Interviewer: The target is Rus Holliday junction resolvase, from an uncultured Caudovirales phage.

Target sequence: MAQLEIEVFGEPASQGSHSVIHGRIVQVNSAKHKRWRNAVAFAAMDLITDGWELLDEPLELFVIFYLPRPKTATRDFPAVMPDLDKLIRAVGDSLSGLVYVDDSRIVAINAQKRYADDRGPGALIRVNTLDNA

Starting minibinder: NLKIRVIARYAIEMIVGDPETDAEFVRQFMRFIREVIRKNRDDPDFVRLGNQIFDAVQGWGRGRISREQAVAILERLAQ

The predicted pose of the binder on its target:
Amino acid sequence: MAQLEIEVFGEPASQGSHSVIHGRIVQVNSAKHKRWRNAVAFAAMDLITDGWELLDEPLELFVIFYLPRPKTATRDFPAVMPDLDKLIRAVGDSLSGLVYVDDSRIVAINAQKRYADDRGPGALIRVNTLDNA
Amino acid sequence: NLKIRVIARYAIEMIVGDPETDAEFVRQFMRFIREVIRKNRDDPDFVRLGNQIFDAVQGWGRGRISREQAVAILERLAQ
């Protein structure tokens, strides 16, 4: 039964929406998103050992995203952008081809956004198989 | 070494598959590969191969070698 636990540091970021700037369609926040996807991928690659095979089974993805707390925050939870579902997609995409064959293998997701506080911004990611091994 | 192959493959995708790759992303990769080499400093084969990845990406990022030259080096490492 394969299980992988990945600790990622760096500010979580989702792919931004598109805007029109000087008559061109551009993607907002693409640099932050790319840096985040790289951080996730690098953390995963650092954990891969000899003999690793891409997971090709039904998977559960567990993620806690740790977001920076702004000085003006009034809530205990980051009910602000980036959207949780978009952050999940960024992680799923980033691990595809590194940890598992494709993110379509993810059949269950357990995820939340929290403030980073003393830990620092990032994510805790777990990938578990759901087979009856 | 699987880690060398996986990292080399990722570097190829960064260079050829992502039109948004810029100097910041190259620096991010260079920090990563440097740290991986440091963690494996007791394995001379790993250090040698890791440095080949480092040199190919840095050379491309600084304009000292072409994209095609960097990819050729990295493809050999990814095999």

Designer: All structures and binding effects here are computed predictions, not laboratory measurements.

Interviewer: After changing the binder's leucine 2 to glutamine, does it attach better than before?

Designer: Yes, it is predicted to attach better, and this mutant becomes the running best. In the binder's first helix, Leu2 rests against the target's loop residues Ile48, Asp50 and Trp52, with its backbone hydrogen-bonded to Asp50. Gln2 gives up Asp50, keeps the other packing, and hydrogen-bonds to the target backbone at Gly51 and Trp52. The binder's Lys3 and Val6 also settle against Ile48, and its Glu24 pairs with the target's Arg35. An amide probably suits the loop's exposed backbone, which leucine's side chain cannot hydrogen-bond to.

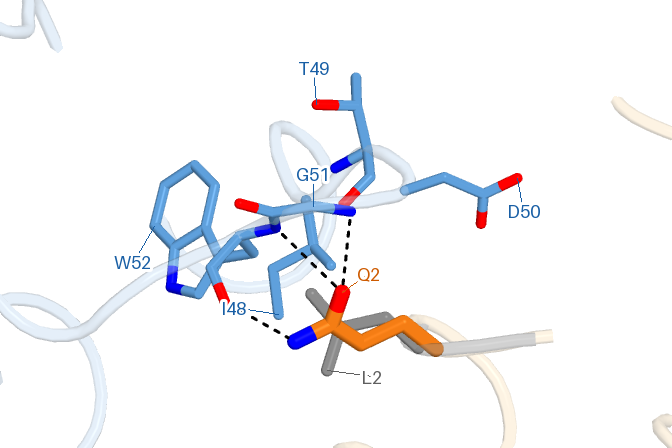
Leucine 2 to glutamine beside target residues Ile48 to Trp52, with the old side chain gray, the new one orange and the target's residues blue. Throughout, dashed lines are the polar contacts of just the one model drawn; the text counts only contacts that most of the models share.

Interviewer: Would you expect phenylalanine 29 to methionine to destabilise the complex?

Designer: Yes, it is likely to be greatly destabilised, so Phe29 stays. From the binder's second helix, its ring lies against the target's Phe42. With methionine, no reliable binding arrangement emerges. A flexible chain may be a poor replacement for contact between aromatic rings.

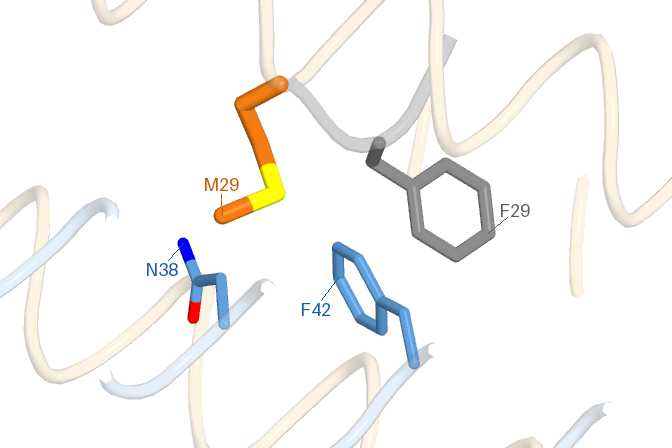
Phenylalanine 29 to methionine, with the target's Asn38 and Phe42.

Interviewer: Would phenylalanine 29 to isoleucine disrupt binding?

Designer: Yes, predicted binding is severely disrupted, and the substitution is dropped. Again the binder cannot be placed with confidence. Methionine and isoleucine are both hydrophobic, so greasiness alone seems insufficient beside the target's Phe42. The ring's size and flat shape probably matter.

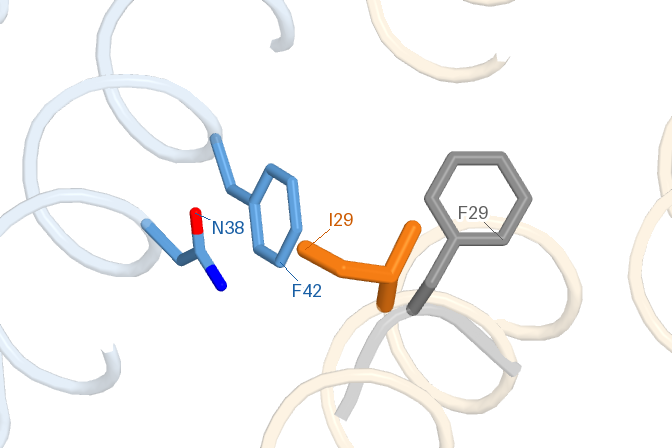
Phenylalanine 29 to isoleucine, laid onto the earlier design's pose, with the target's Asn38 and Phe42.

Interviewer: Lysine 39 to asparagine: good idea or bad idea for binding?

Designer: Bad idea by the prediction: binding drops, so the running best keeps lysine. Lys39, on the second helix, forms a salt bridge with the target's Asp46, whereas Asn39 makes no lasting contact. Asparagine presumably lacks both the reach and the charge for that pairing.

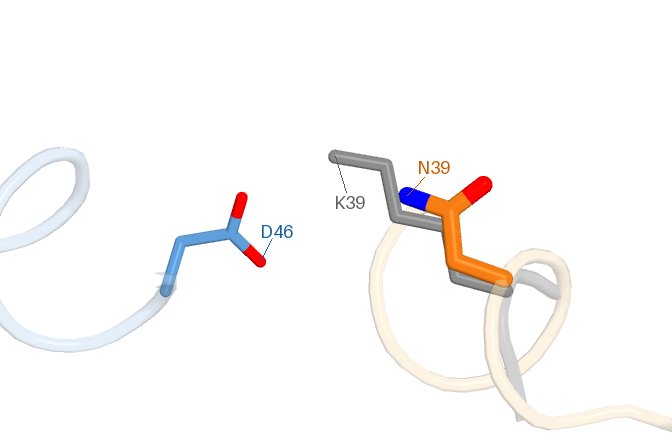
Lysine 39 to asparagine, with the target's Asp46.

Interviewer: What does phenylalanine 32 to lysine do to the strength of the complex?

Designer: It weakens the modelled complex greatly and is set aside. Phe32, also on the second helix, covers the target's Phe42 and Met45; lysine keeps only Phe42. The binder shifts, and its Gln2 loses the target's Ile48, Gly51 and Trp52. New contacts, including a salt bridge from its Glu13 to the target's Arg37, do not compensate. This nonpolar patch seems to favor a broad ring over a thin, charged chain.

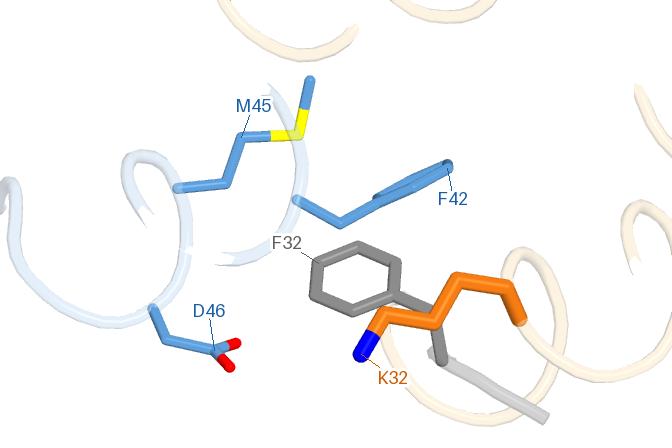
Phenylalanine 32 to lysine, with the target's Phe42, Met45 and Asp46.

Interviewer: Does the binder attach better after tyrosine 10 to glycine?

Designer: No, it is predicted to attach far less well, and Tyr10 remains. This first-helix residue hydrogen-bonds to the target's Asn38 and nestles against Ala41, Phe42, Met45 and Leu98. The glycine mutant has no dependable position on the target. Removing the side chain probably leaves a large gap, and glycine may loosen the helix too.

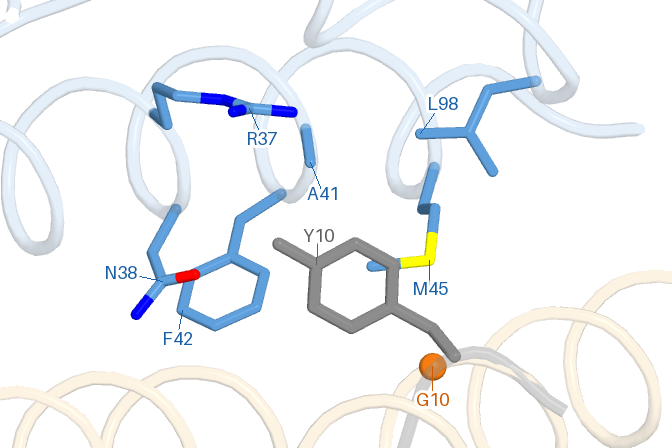
Tyrosine 10 to glycine, laid onto the earlier design's pose, with the target's Arg37, Asn38, Ala41, Phe42, Met45 and Leu98.

Interviewer: Would you expect methionine 14 to glutamate to destabilise the complex?

Designer: No, the complex is likely stabilised, and this mutant is the new running best, carrying both Gln2 and Glu14. Met14, on the first helix, only grazes the target's Lys34 and Asn38. Glu14 hydrogen-bonds to Lys34 through its own backbone. A negative charge may also suit this positively charged area, though no steady salt bridge from Glu14 appears.

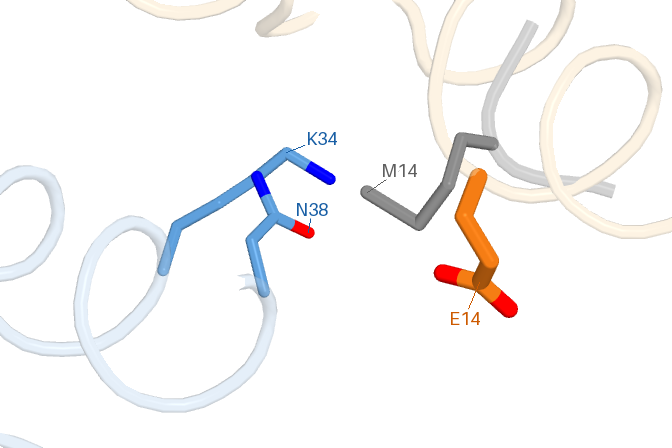
Methionine 14 to glutamate, with the target's Lys34 and Asn38.

Interviewer: Would phenylalanine 32 to glutamate disrupt binding?

Designer: Yes, computed binding suffers severely, so it is not kept. Like lysine, glutamate holds the target's Phe42 but loses Met45, and the binder moves. Its Gln2 trades the target's Gly51 and Trp52 for Leu98, while its Lys3 switches from the backbone of Asp46 to that of Met45. Either charge fares badly, suggesting that the missing ring is the shared problem.

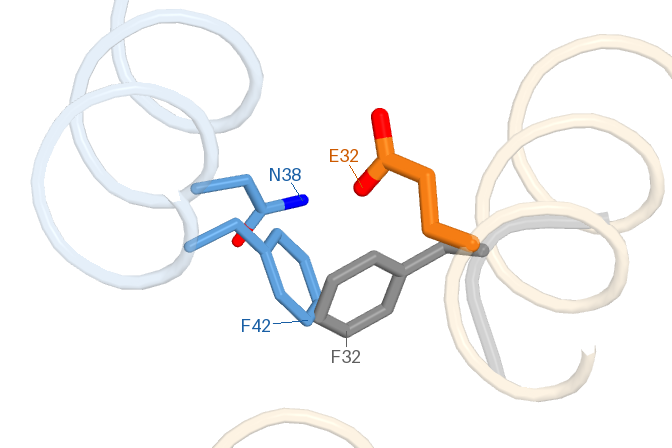
Phenylalanine 32 to glutamate, with the old binder laid onto the new pose beside the target's Asn38 and Phe42.

Interviewer: Is glutamate 24 to aspartate a good or bad idea?

Designer: Neither, really. Predicted binding holds steady, and the running best is unchanged. Glu24, on the second helix, has a salt bridge to the target's Arg35, which the shorter aspartate merely brushes. That bridge apparently adds little, perhaps because water competes for both charges.

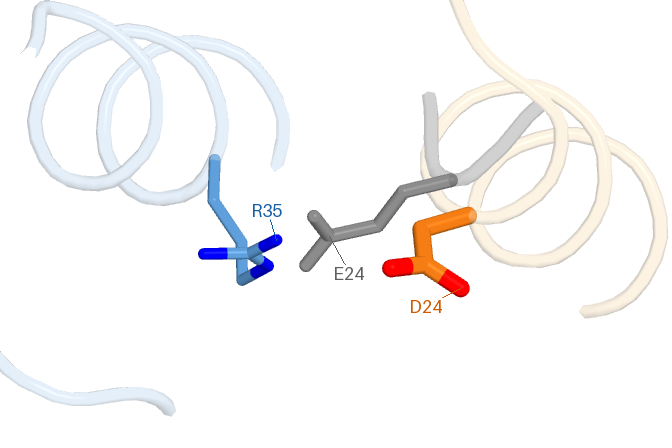
Glutamate 24 to aspartate, with the target's Arg35.

Interviewer: What does glutamate 24 to lysine do to the strength of the complex?

Designer: Nothing notable in the prediction, so Glu24 stays. The salt bridge gives way to faint contact with the target's Ala31 and Arg35. Elsewhere, the binder's Gln2 gains a backbone hydrogen bond to the target's Asp50, and its Lys3 slips off Ile48. Tolerating even a reversed charge suggests that position 24 contributes little.

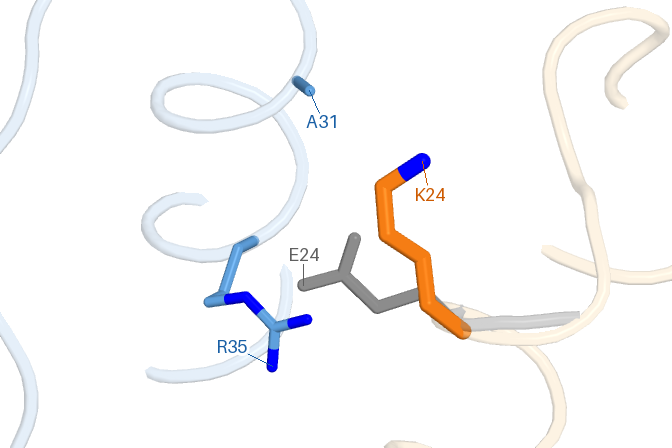
Glutamate 24 to lysine, with the target's Ala31 and Arg35.

Interviewer: With phenylalanine 32 to isoleucine, does the binder attach better?

Designer: No, it is expected to attach far less well, and the mutant is discarded. Where Phe32 spans the target's Phe42 and Met45, isoleucine yields no convincing complex. Charge therefore cannot be the whole explanation at this position; a smaller, branched hydrophobe probably cannot cover the same surface.

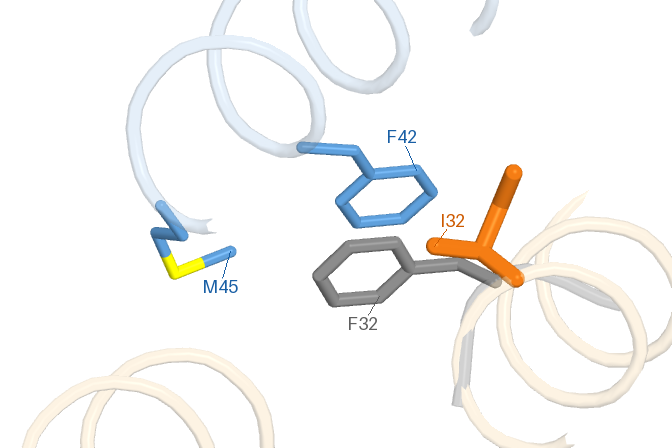
Phenylalanine 32 to isoleucine, laid onto the earlier design's pose, with the target's Phe42 and Met45.

Interviewer: Would you expect phenylalanine 25 to serine to destabilise the complex?

Designer: No, stability likely stays about the same, and the running best stands. Phe25, on the second helix, leans on the target's Ala31, Lys34 and Arg35; serine only skims Lys34, Arg35 and Asn38. The binder's Glu24 loses its salt bridge, but its Glu14 and Asp22 form new ones with Lys34 and Arg35, respectively. These may offset the lost packing, making a ring dispensable on this charged surface.

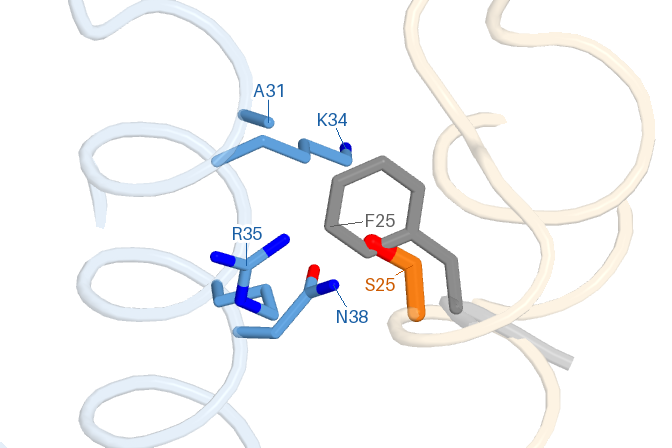
Phenylalanine 25 to serine, with the target's Ala31, Lys34, Arg35 and Asn38.

Interviewer: Would phenylalanine 32 to proline disrupt binding?

Designer: Yes, predicted binding is heavily disrupted, so phenylalanine is retained. No trustworthy placement of the binder remains. Like the other replacements here, proline removes the ring that meets the target's Phe42 and Met45. Lacking a backbone amide hydrogen, it may also distort the second helix.

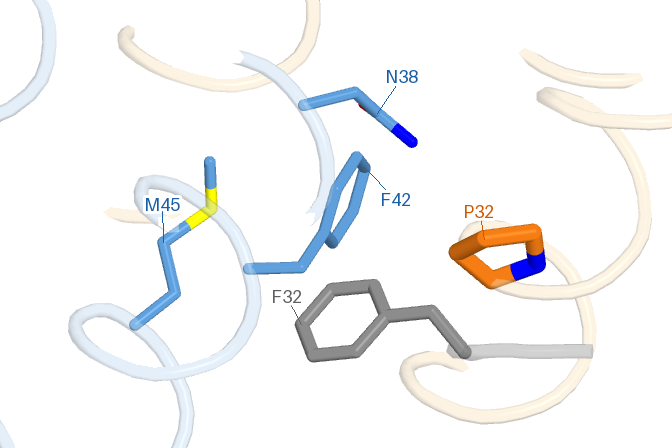
Phenylalanine 32 to proline, with the target's Asn38, Phe42 and Met45.

Interviewer: How about lysine 3 to glutamate: good or bad for binding?

Designer: Bad; computed binding drops sharply, and Lys3 stays. From the first helix, it hydrogen-bonds to the backbone of the target's Asp46 and lies along Asp46 and Ile48. With glutamate, the binder's position becomes uncertain. Glutamate's side chain cannot donate that hydrogen bond, and Asp46 probably repels it.

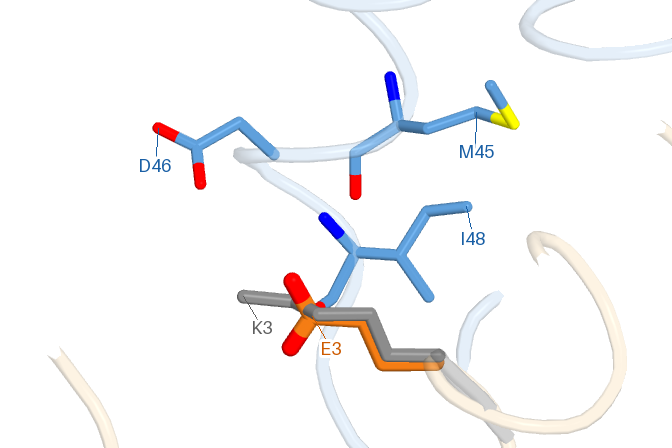
Lysine 3 to glutamate, laid onto the earlier design's pose, with the target's Met45, Asp46 and Ile48.

Interviewer: What does lysine 3 to leucine do to the strength of the complex?

Designer: It weakens the modelled complex, though less than glutamate does, and is not adopted. Leucine touches the target's Met45 instead of Asp46 and Ile48. The binder's Ile7 loses Met45, while its Glu14 gains a salt bridge to the target's Lys34. Both substitutions remove a positive hydrogen-bond donor, but only glutamate adds repulsion, which may explain the difference.

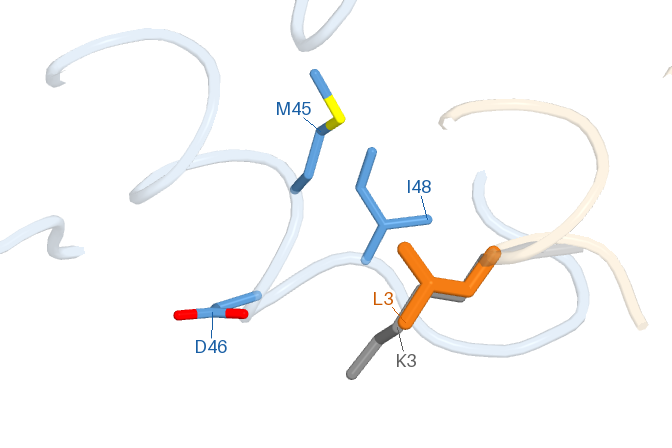
Lysine 3 to leucine, with the target's Met45, Asp46 and Ile48.

Interviewer: Does glutamine 28 to glycine make the binder attach better?

Designer: No, it is predicted to attach less well, so Gln28 remains. On the second helix, it fits against the target's Arg35, Asn38 and Phe42, hydrogen-bonding to Asn38 and the backbone of Arg35. Glycine scarcely reaches Phe42. The binder's Gln2 and Val6 also lose the target's Ile48, although its Glu14 finds Arg37. Lost hydrogen bonds, lost packing and a floppier helix could all contribute.

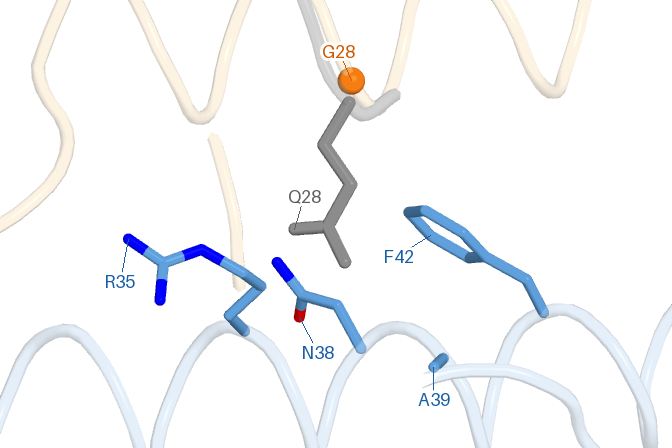
Glutamine 28 to glycine, with the target's Arg35, Asn38, Ala39 and Phe42.

Interviewer: Would you expect valine 6 to methionine to destabilise the complex?

Designer: No, stability is likely much the same, and the running best keeps Val6. On the first helix, valine contacts the target's Met45 and Ile48; methionine keeps both and extends to Leu98. However, the binder's Gln2 and Lys3 lose their packing with Ile48, while Gln2 gains a backbone hydrogen bond to Asp50. Gains and losses seem to cancel.

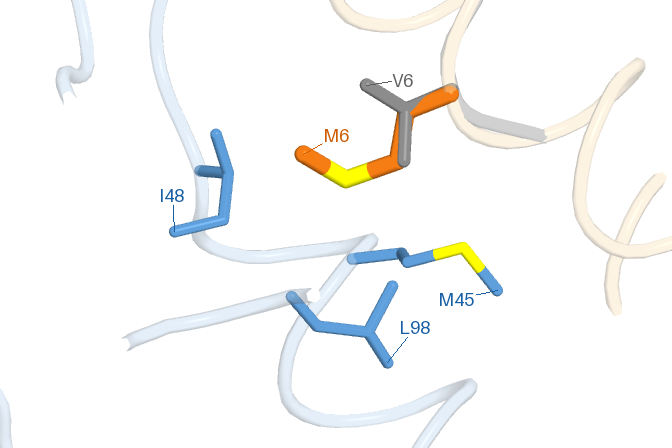
Valine 6 to methionine, with the target's Met45, Ile48 and Leu98.

Interviewer: Which design is best overall?

Designer: The one combining leucine 2 to glutamine with methionine 14 to glutamate. It is predicted to bind far better than the start, with a confidently modelled interface.

Final sequence: NQKIRVIARYAIEEIVGDPETDAEFVRQFMRFIREVIRKNRDDPDFVRLGNQIFDAVQGWGRGRISREQAVAILERLAQ

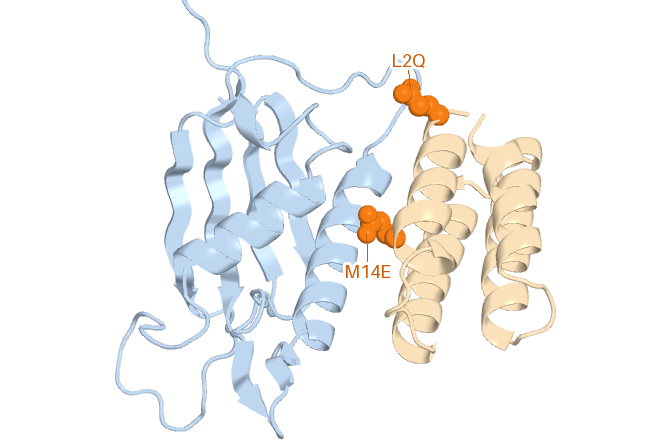
The whole final complex, with the target pale blue, the binder pale orange and the side chains that differ from the start as orange spheres.

Interviewer: What does this target want from a binder?

Designer: The predictions favor aromatic rings at binder positions 10, 29 and 32, gathered around the target's Phe42, with Tyr10 and Phe32 also covering Met45. Around that core, they favor glutamine at 2 for the backbone of the target's Gly51 and Trp52, glutamine at 28 for Arg35 and Asn38, lysines at 3 and 39 facing Asp46, and glutamate at 14 near Lys34.

Binder positions 24 and 25 look more forgiving, and position 6 accepts valine or methionine. The predictions argue against replacing the core rings, even with other hydrophobes at 29 or 32, against glycine at 10 or 28, and against removing the positive charges near the target's Asp46, especially by putting an acid at position 3.